# Tuning a minibinder against a phage tail protein

Let's begin with an 80-residue minibinder that lays its second and third helices across the strands and loops of its target, a phage tail protein from Histophilus somni. Every structure and every change in binding we discuss comes from a computational model, with nothing measured.

Here is the target: MRLKYQDLTDHLVAKLPPRYQANFYSWMDDGEMIDEGKIVTDKGEILFYLEYSAELFFHELPFKQINPLQIMAAINLWLAENDLERYMQDEYKTPFDLTLLDDELADLSFTLKFREPIYLNQMTETEKDLDTETEIWTAETVQEIDVLAEIEK

And here is the starting binder: DSDLAEEILKAFEKGNKQKLLKLVIEFYKFHMKKLQENGASDKTDKKLRSLFRDFLPKFRSGRLTSESVKSFIERVESLQ

Here is the predicted structure of the unmutated complex.
């Protein structure tokens, strides 16, 4: 399962010049699991919402070649297509920090808040693949045990 | 500062790559801001930027050692 910030990261990497891609970093900050009870939607039953912050960091951005406004526009367009719920909540603002390093380079960062439903169908499918508590902890080992038992016979 | 340095070492020892990345970048931002507020020379600013440039490829390639992380922290802190 992929989070929205991971999909946004992939989208932005694809738009960046290849030589600059290694200077772009993203990570998830601390999140919260929000249980609002049983919620049934057209896409299935929501177990909980995952609320988290994601950071995007553009290290030593050559702002004369890669316009910060184009990065902001790319983020905004992606959010408008992929996070429609954003405008129905107080999460429509995206804080950024632009720090000039010299006449050519800047550090640029964004803080994005996401709230995503985690659907029961996604979790139930995963649990069925992990038969027992022991096998949940060692899914690879469960497969190895089955192979070893067959060989020894 | 010293709290961040301790947390960086803990995140490295635990193998928590996402937390390590977050903390290293926070550490960089903290020291860049502090040098700018103190009116540091261009030479000092470029040295900090060079330390970060040298460190990040090792992080991305997974070639970090406890010694290289400690050395990075010490070199950054010595610029203050």
């Amino acid at each position: 399962m992929r989070l929205k910030y991971q999909d946004l990261t992939d989208h932005l990497v694809a738009k960046l010049p290849p030589r600059y891609q290694a200077n772009f970093y993203s990570w998830m900050d601390d999140g919260e699991m929000i249980d609002e009870g049983k919620i049934v939607t057209d896409k299935g039953e929501i177990l909980f919402y995952l609320e988290y912050s994601a950071e995007l960091f553009f290290h030593e951005l050559p702002f004369k070649q890669i316009n910060p406004l184009q990065i902001m526009a790319a983020i905004n367009l992606w959010l408008a297509e992929n996070d429609l719920e954003r405008y129905m909540q107080d999460e429509y603002k995206t804080p950024f920090d632009l720090t000039l390093l010299d006449d050519e380079l800047a550090d640029l960062s964004f803080t994005l808040k996401f709230r995503e439903p985690i659907y029961l169908n996604q979790m139930t499918e995963t649990e069925k693949d992990l038969d027992t508590e022991t096998e949940i902890w060692t899914a690879e080992t469960v497969q190895e045990i089955d192979v070893l038992a067959e060989i020894e016979k | 500062d010293s709290d961040l340095a301790e947390e960086i070492l803990k995140a490295f020892e635990k193998g928590n790559k996402q937390k390590l990345l977050k903390l290293v970048i926070e550490f960089y931002k903290f020291h860049m801001k502090k040098l700018q507020e103190n009116g540091a020379s261009d030479k000092t600013d470029k040295k900090l930027r060079s330390l970060f440039r040298d460190f990040l490829p090792k992080f991305r390639s997974g070639r970090l050692t406890s010694e290289s992380v400690k050395s990075f922290i010490e070199r950054v802190e010595s610029l203050q």

On the binder's second helix, Q18, L21, K22 and I25 gather around target W27, while Y28 and K29 lie against target F57. On its third helix, R49 and R53 face the target's acidic loop residues, and L56 and R60 rest on target Y25. We compare each design with the best one so far, which I'll call the parent sequence.

## 1. R49→Y/R60→W

We first trade two third-helix arginines for aromatics. Binder R49 forms salt bridges with target E60 and D102 and touches L101. Binder R60 hydrogen-bonds to the target backbone at A22 and F24 and leans on Y25.

Swapping in this pair is predicted to leave a far weaker binder. The model finds no reliable pose, perhaps because those polar anchors are gone, though we cannot separate the swaps. We keep the starting sequence.

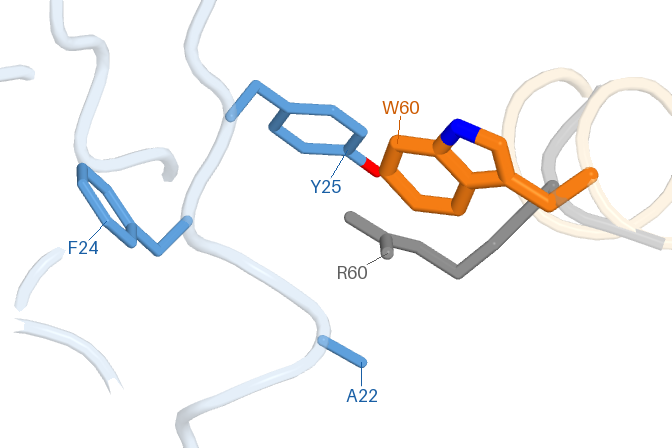
R60→W is overlaid on the parent's pose, with the old side chain gray, the new one orange, and target A22, F24 and Y25 blue. Throughout, dashed lines are the polar contacts of just the one model drawn; the discussion ignores those that don't recur across predictions.

## 2. Q18→F/I25→V/K29→P/L56→I

On the second helix, binder Q18 touches target W27 and hydrogen-bonds to the M28 backbone, binder I25 sits among target Y25, W27 and F57, and binder K29 meets target F57 and S109. On the third, L56 contacts target Y25 and H59.

Following these four swaps, the binder is expected to hold far less tightly, and we discard them. No convincing complex emerges. Proline tends to break helices, which makes it my suspect, but this design doesn't isolate it.

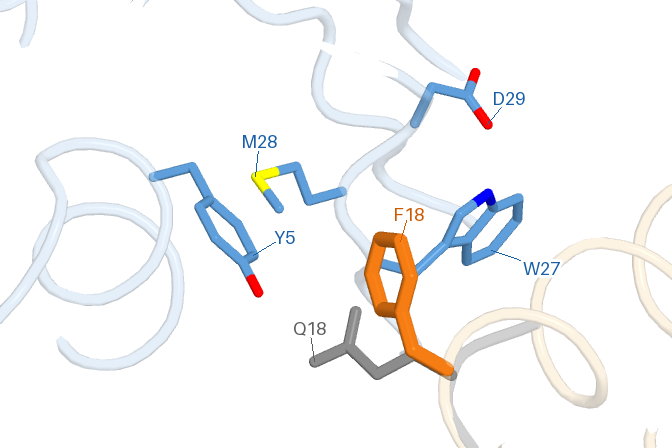
Q18→F is overlaid on the parent's pose beside target Y5, W27, M28 and D29.

## 3. R49→N

Here a short, neutral amide replaces the binder arginine that pairs with target E60 and D102.

The binder with R49→N should, by prediction, bind far less avidly than the parent sequence, which stays. Asparagine hydrogen-bonds to target H59 and E60, but the salt bridges vanish. The pose shifts, taking binder L21 off target W27 and bringing binder E26 near the like-charged target D29. Hydrogen bonds seem a poor substitute for a long, positive side chain here.

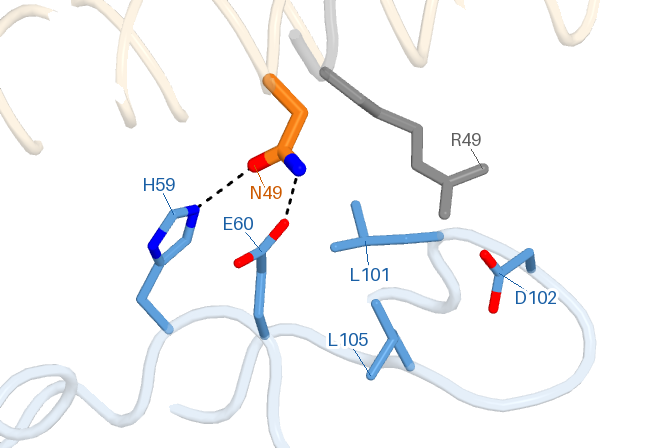
R49→N appears with target H59, E60, L101 and D102.

## 4. K22→D

Binder K22, on the second helix, lies against target W27 and forms a salt bridge with D29. Aspartate shortens the side chain and reverses its charge.

In the K22→D variant, the modelled bond with the target is far weaker, so the lysine stays. There is no dependable pose to inspect, but turning attraction to target D29 into repulsion is a likely cause.

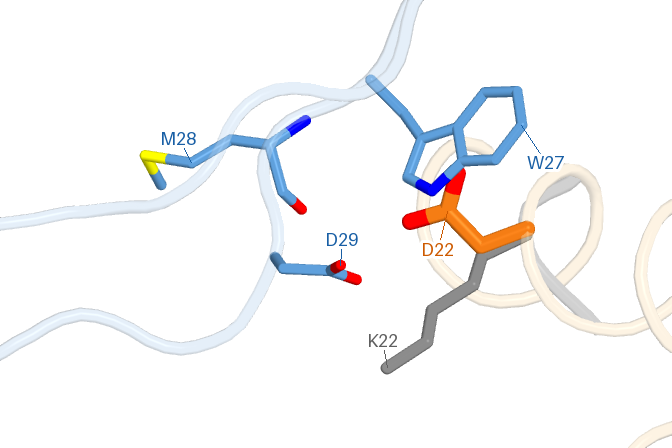
K22→D is overlaid on the parent's pose near target W27, M28 and D29.

## 5. K29→E/F52→Y

Binder K29 rests on target F57 and hydrogen-bonds to S109. Binder F52, on the third helix, only grazes target H59.

If we apply both swaps, computed binding drops sharply, and neither is kept. The model cannot place this binder with confidence. Glutamate may lack the lysine's reach and hydrogen-bond donor, or the tyrosine hydroxyl may fit badly.

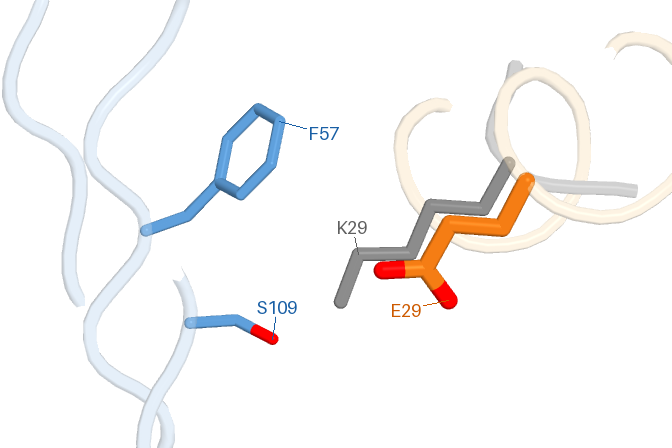
K29→E is overlaid on the parent's pose next to target F57 and S109.

## 6. M32→G/R53→Y

Binder M32, on the second helix, brushes target L101, while binder R53 forms a salt bridge with target E60.

Swapping in glycine and tyrosine is predicted to weaken the binder greatly, so the parent sequence stands. Without a trustworthy pose, we can only infer why: glycine can loosen a helix, and tyrosine cannot supply the arginine's charge.

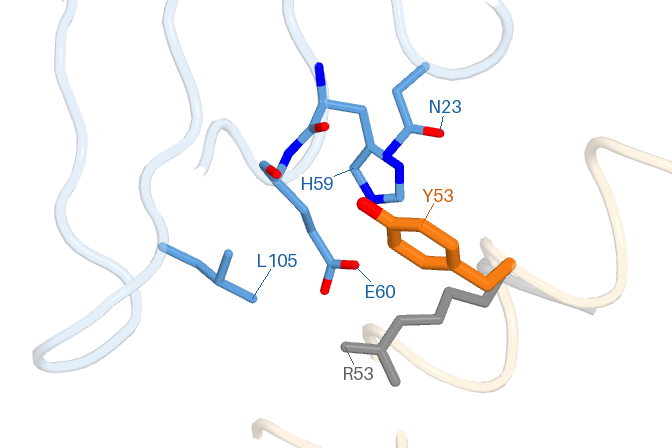
R53→Y is overlaid on the parent's pose with target N23, H59, E60 and L105.

## 7. R49→Y

Now we take one swap from the first design by itself, replacing the binder arginine that reaches target E60, L101 and D102.

Following R49→Y, the binder is expected to bind far less tightly, and we drop it. Again no settled pose appears. This swap is damaging enough alone, probably through the lost charge, and we still don't know what R60→W would do separately.

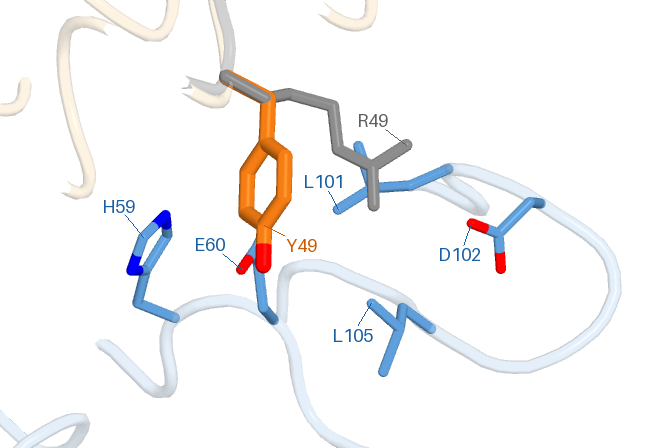
R49→Y is overlaid on the parent's pose among target H59, E60, L101 and D102.

## 8. I25→V

Binder I25 nestles against the rings of target Y25, W27 and F57. Valine is similarly branched and one carbon smaller.

The binder with I25→V should, according to the model, bind more avidly than the parent sequence. Valine gives up target Y25 but keeps W27 and F57, and binder F52 now reaches target F57 too. The smaller side chain may let its neighbours settle closer. This becomes our parent sequence.

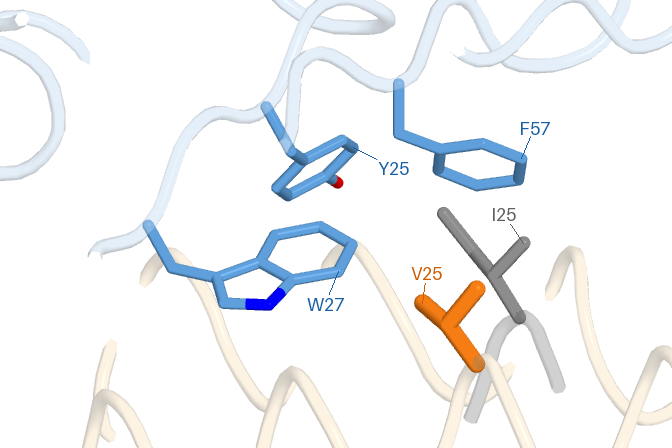
I25→V appears with target Y25, W27 and F57.

## 9. R53→E/L56→I

Back on the third helix, binder R53 pairs with target E60, and binder L56 touches target Y25 and H59.

In this variant, the predicted bond is much weaker than in the parent sequence, which we retain. Binder E53 puts negative charge beside target E60, and binder I56 keeps only target Y25. As the pose shifts, binder R60 loses its hold on target F24 and Y25. Repulsion is the natural explanation, although the swaps arrive together.

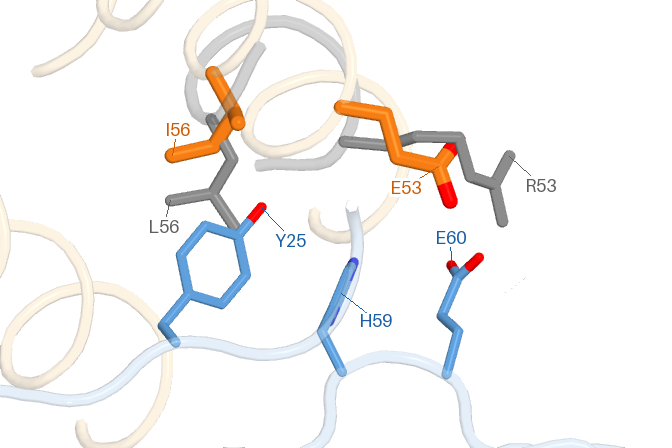
R53→E/L56→I appears with target Y25, H59 and E60.

## 10. Y28→Q/R49→M/F52→W/R63→H

In the current parent sequence, Y28 hydrogen-bonds to target D107, R49 meets target L101 and D102, and F52 lies against target F57 and H59. Binder R63, in a loop, has no lasting contact.

If all four swaps are applied, modelled binding falls steeply, so we leave them behind. The binder's placement becomes uncertain. Losing the charge at position 49 fits our earlier results, but a missing ring at 28 or extra bulk at 52 could contribute.

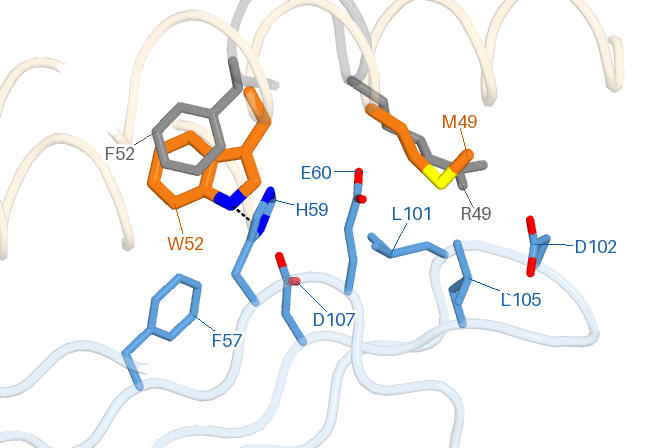
R49→M/F52→W appears with target F57, H59, E60, L101, D102 and D107.

## 11. L21→R/Y28→F

Binder L21 covers target Y25 and W27, and binder Y28 offers its hydroxyl to target D107.

Swapping in arginine and phenylalanine is expected to leave a far weaker binder, and neither goes forward. No clear pose is found. One swap puts charge into a hydrophobic contact and the other removes a hydrogen-bonding group, so either could be responsible.

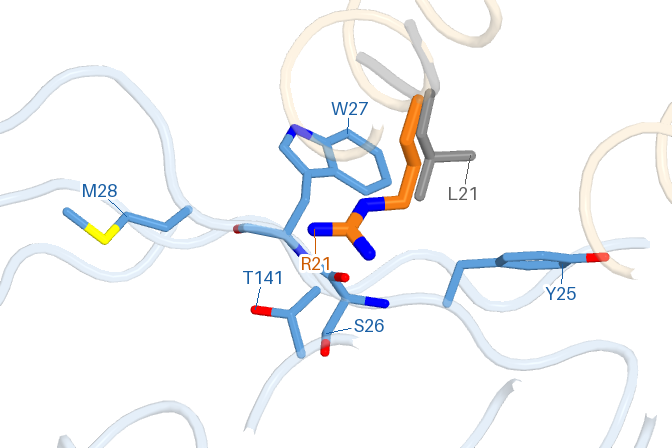
L21→R is overlaid on the parent's pose beside target Y25, S26, W27 and M28.

## 12. V25→I/K34→R

This design restores isoleucine where binder V25 touches target W27 and F57. It also changes binder K34, a second-helix residue without a persistent target contact.

Following these swaps, the binder is predicted to bind less tightly, so we keep the parent sequence. Isoleucine touches the same rings and binder R34 stays unengaged, but the pose moves and binder F52 loses target F57. That supports the idea from design 8 that valine leaves useful room, though R34 may play a part.

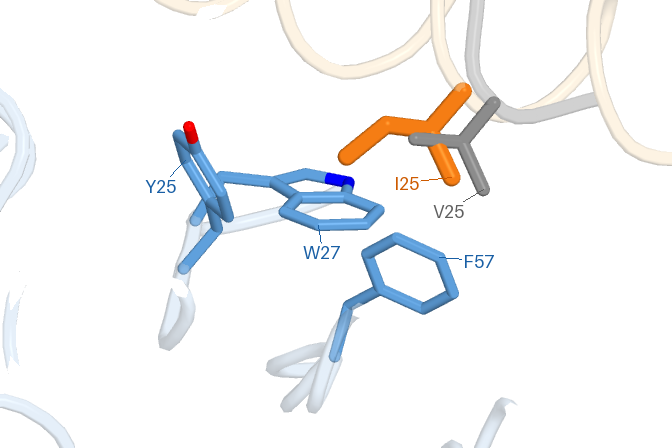
V25→I appears with target Y25, W27 and F57.

## 13. Q18→N/M32→Y

Binder Q18 now hydrogen-bonds to target Y5 and the M28 backbone, and touches W27 and T141. Farther along the helix, binder M32 just skims target L101.

The binder with both swaps should bind more avidly, the model predicts, and it becomes the parent sequence. Its N18 makes only glancing contacts, while its Y32 settles against target T99 and L101. The ring's broader surface plausibly helps, but neither swap is tested alone.

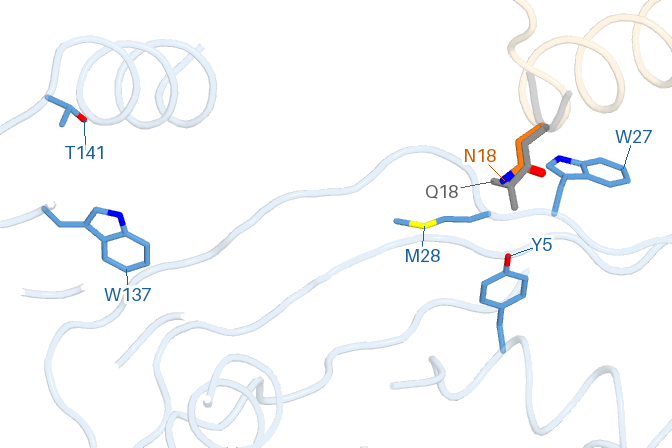
Q18→N appears with target Y5, W27, M28 and T141.

## 14. E37→A

Binder E37 sits on the second helix and has no regular partner on the target.

In the E37→A variant, the computed bond is about as strong as in the parent sequence. Alanine doesn't engage the target either, which probably explains the indifference. We keep the glutamate.

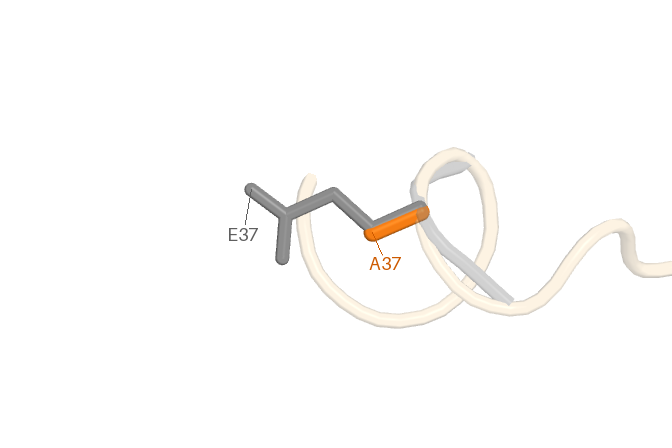
E37→A is shown with the old binder laid onto the new pose and no target residue close enough to draw.

## 15. K17→S/Q36→R/F52→L/L56→I

Binder K17 and Q36, on the second helix, make no sustained target contact. Binder F52 touches target F57 and H59, and binder L56 touches target Y25 and H59.

If we apply these four swaps, predicted binding goes up, and we carry them all forward. Binder S17 stays free, R36 grazes target L100 and L101, L52 keeps target H59, and I56 keeps target Y25. In the shifted pose, binder Y28 gains contact with target F57 and a hydrogen bond to H59, and binder N18 meets target M28, although binder Y32 loses target T99.

Reshaping the third helix's face may let the second sit better, but no single swap earns the credit. Notice that L56→I, part of two unsuccessful designs, is tolerated in this company.

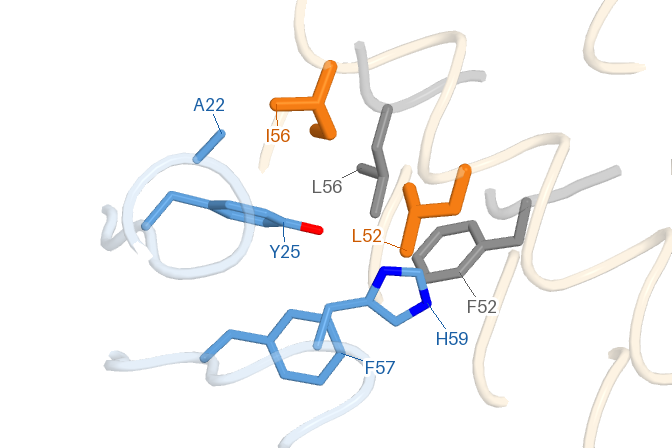
F52→L/L56→I appears with target A22, Y25, F57 and H59.

## 16. V25→F/R49→W

Large rings replace binder V25, which touches target W27 and F57, and binder R49, which pairs with target E60 and D102.

Swapping them in is predicted to leave a far weaker binder, so the parent sequence stays. The model offers no credible pose. Phenylalanine may crowd a site where even isoleucine does worse than valine, and tryptophan cannot make the salt bridges.

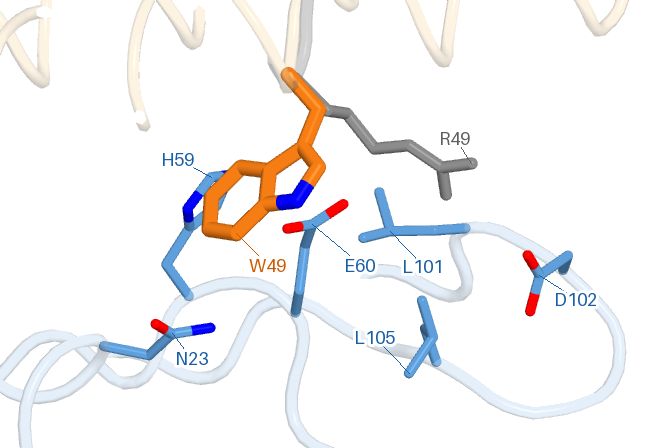
R49→W is overlaid on the parent's pose among target H59, E60, L101 and D102.

## What this target wants

Our best is design 15, which carries K17→S/Q18→N/I25→V/M32→Y/Q36→R/F52→L/L56→I. Its interface is modelled with confidence, and its predicted binding is far better than the starting design's.

Here is its sequence: DSDLAEEILKAFEKGNSNKLLKLVVEFYKFHYKKLRENGASDKTDKKLRSLLRDFIPKFRSGRLTSESVKSFIERVESLQ

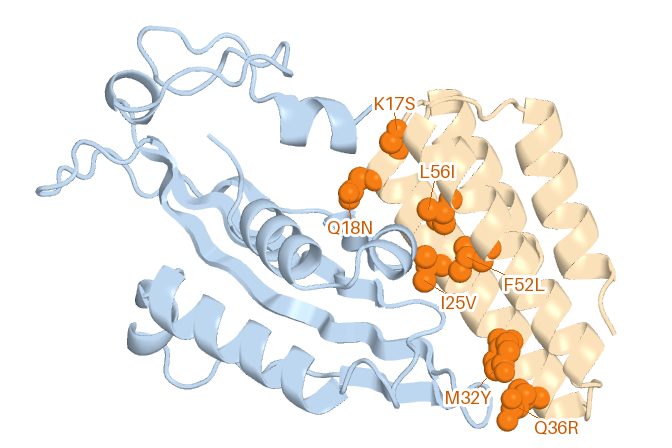
The whole final complex shows the target in pale blue and the binder in pale orange, with side chains that differ from the start as orange spheres.

The predictions favor modest hydrophobic side chains at the centre: binder L21, V25, L52 and I56 against target Y25, W27, F57 and H59. Of these, only valine's benefit is isolated. Beside them, the favored design uses tyrosines, with binder Y28 hydrogen-bonding to target H59 and D107, and binder Y32 covering target L101.

Around that centre, the predictions favor long, positive side chains: binder K22 for target D29, R49 for target E60 and D102, and R53 for target E60. Single swaps support this at positions 22 and 49, while the evidence at 53 comes from pairs. Binder N18 and R60 add hydrogen bonds to the target backbone, and binder K29 to target S109, whereas position 37 accepts alanine with little effect.

So, to follow the predictions, avoid acidic or neutral replacements at those salt bridges, and be wary of bulk at 25, charge at 21, and proline or glycine within the contacting helices. Keep the positive charges in place, and adjust the hydrophobic centre in small steps.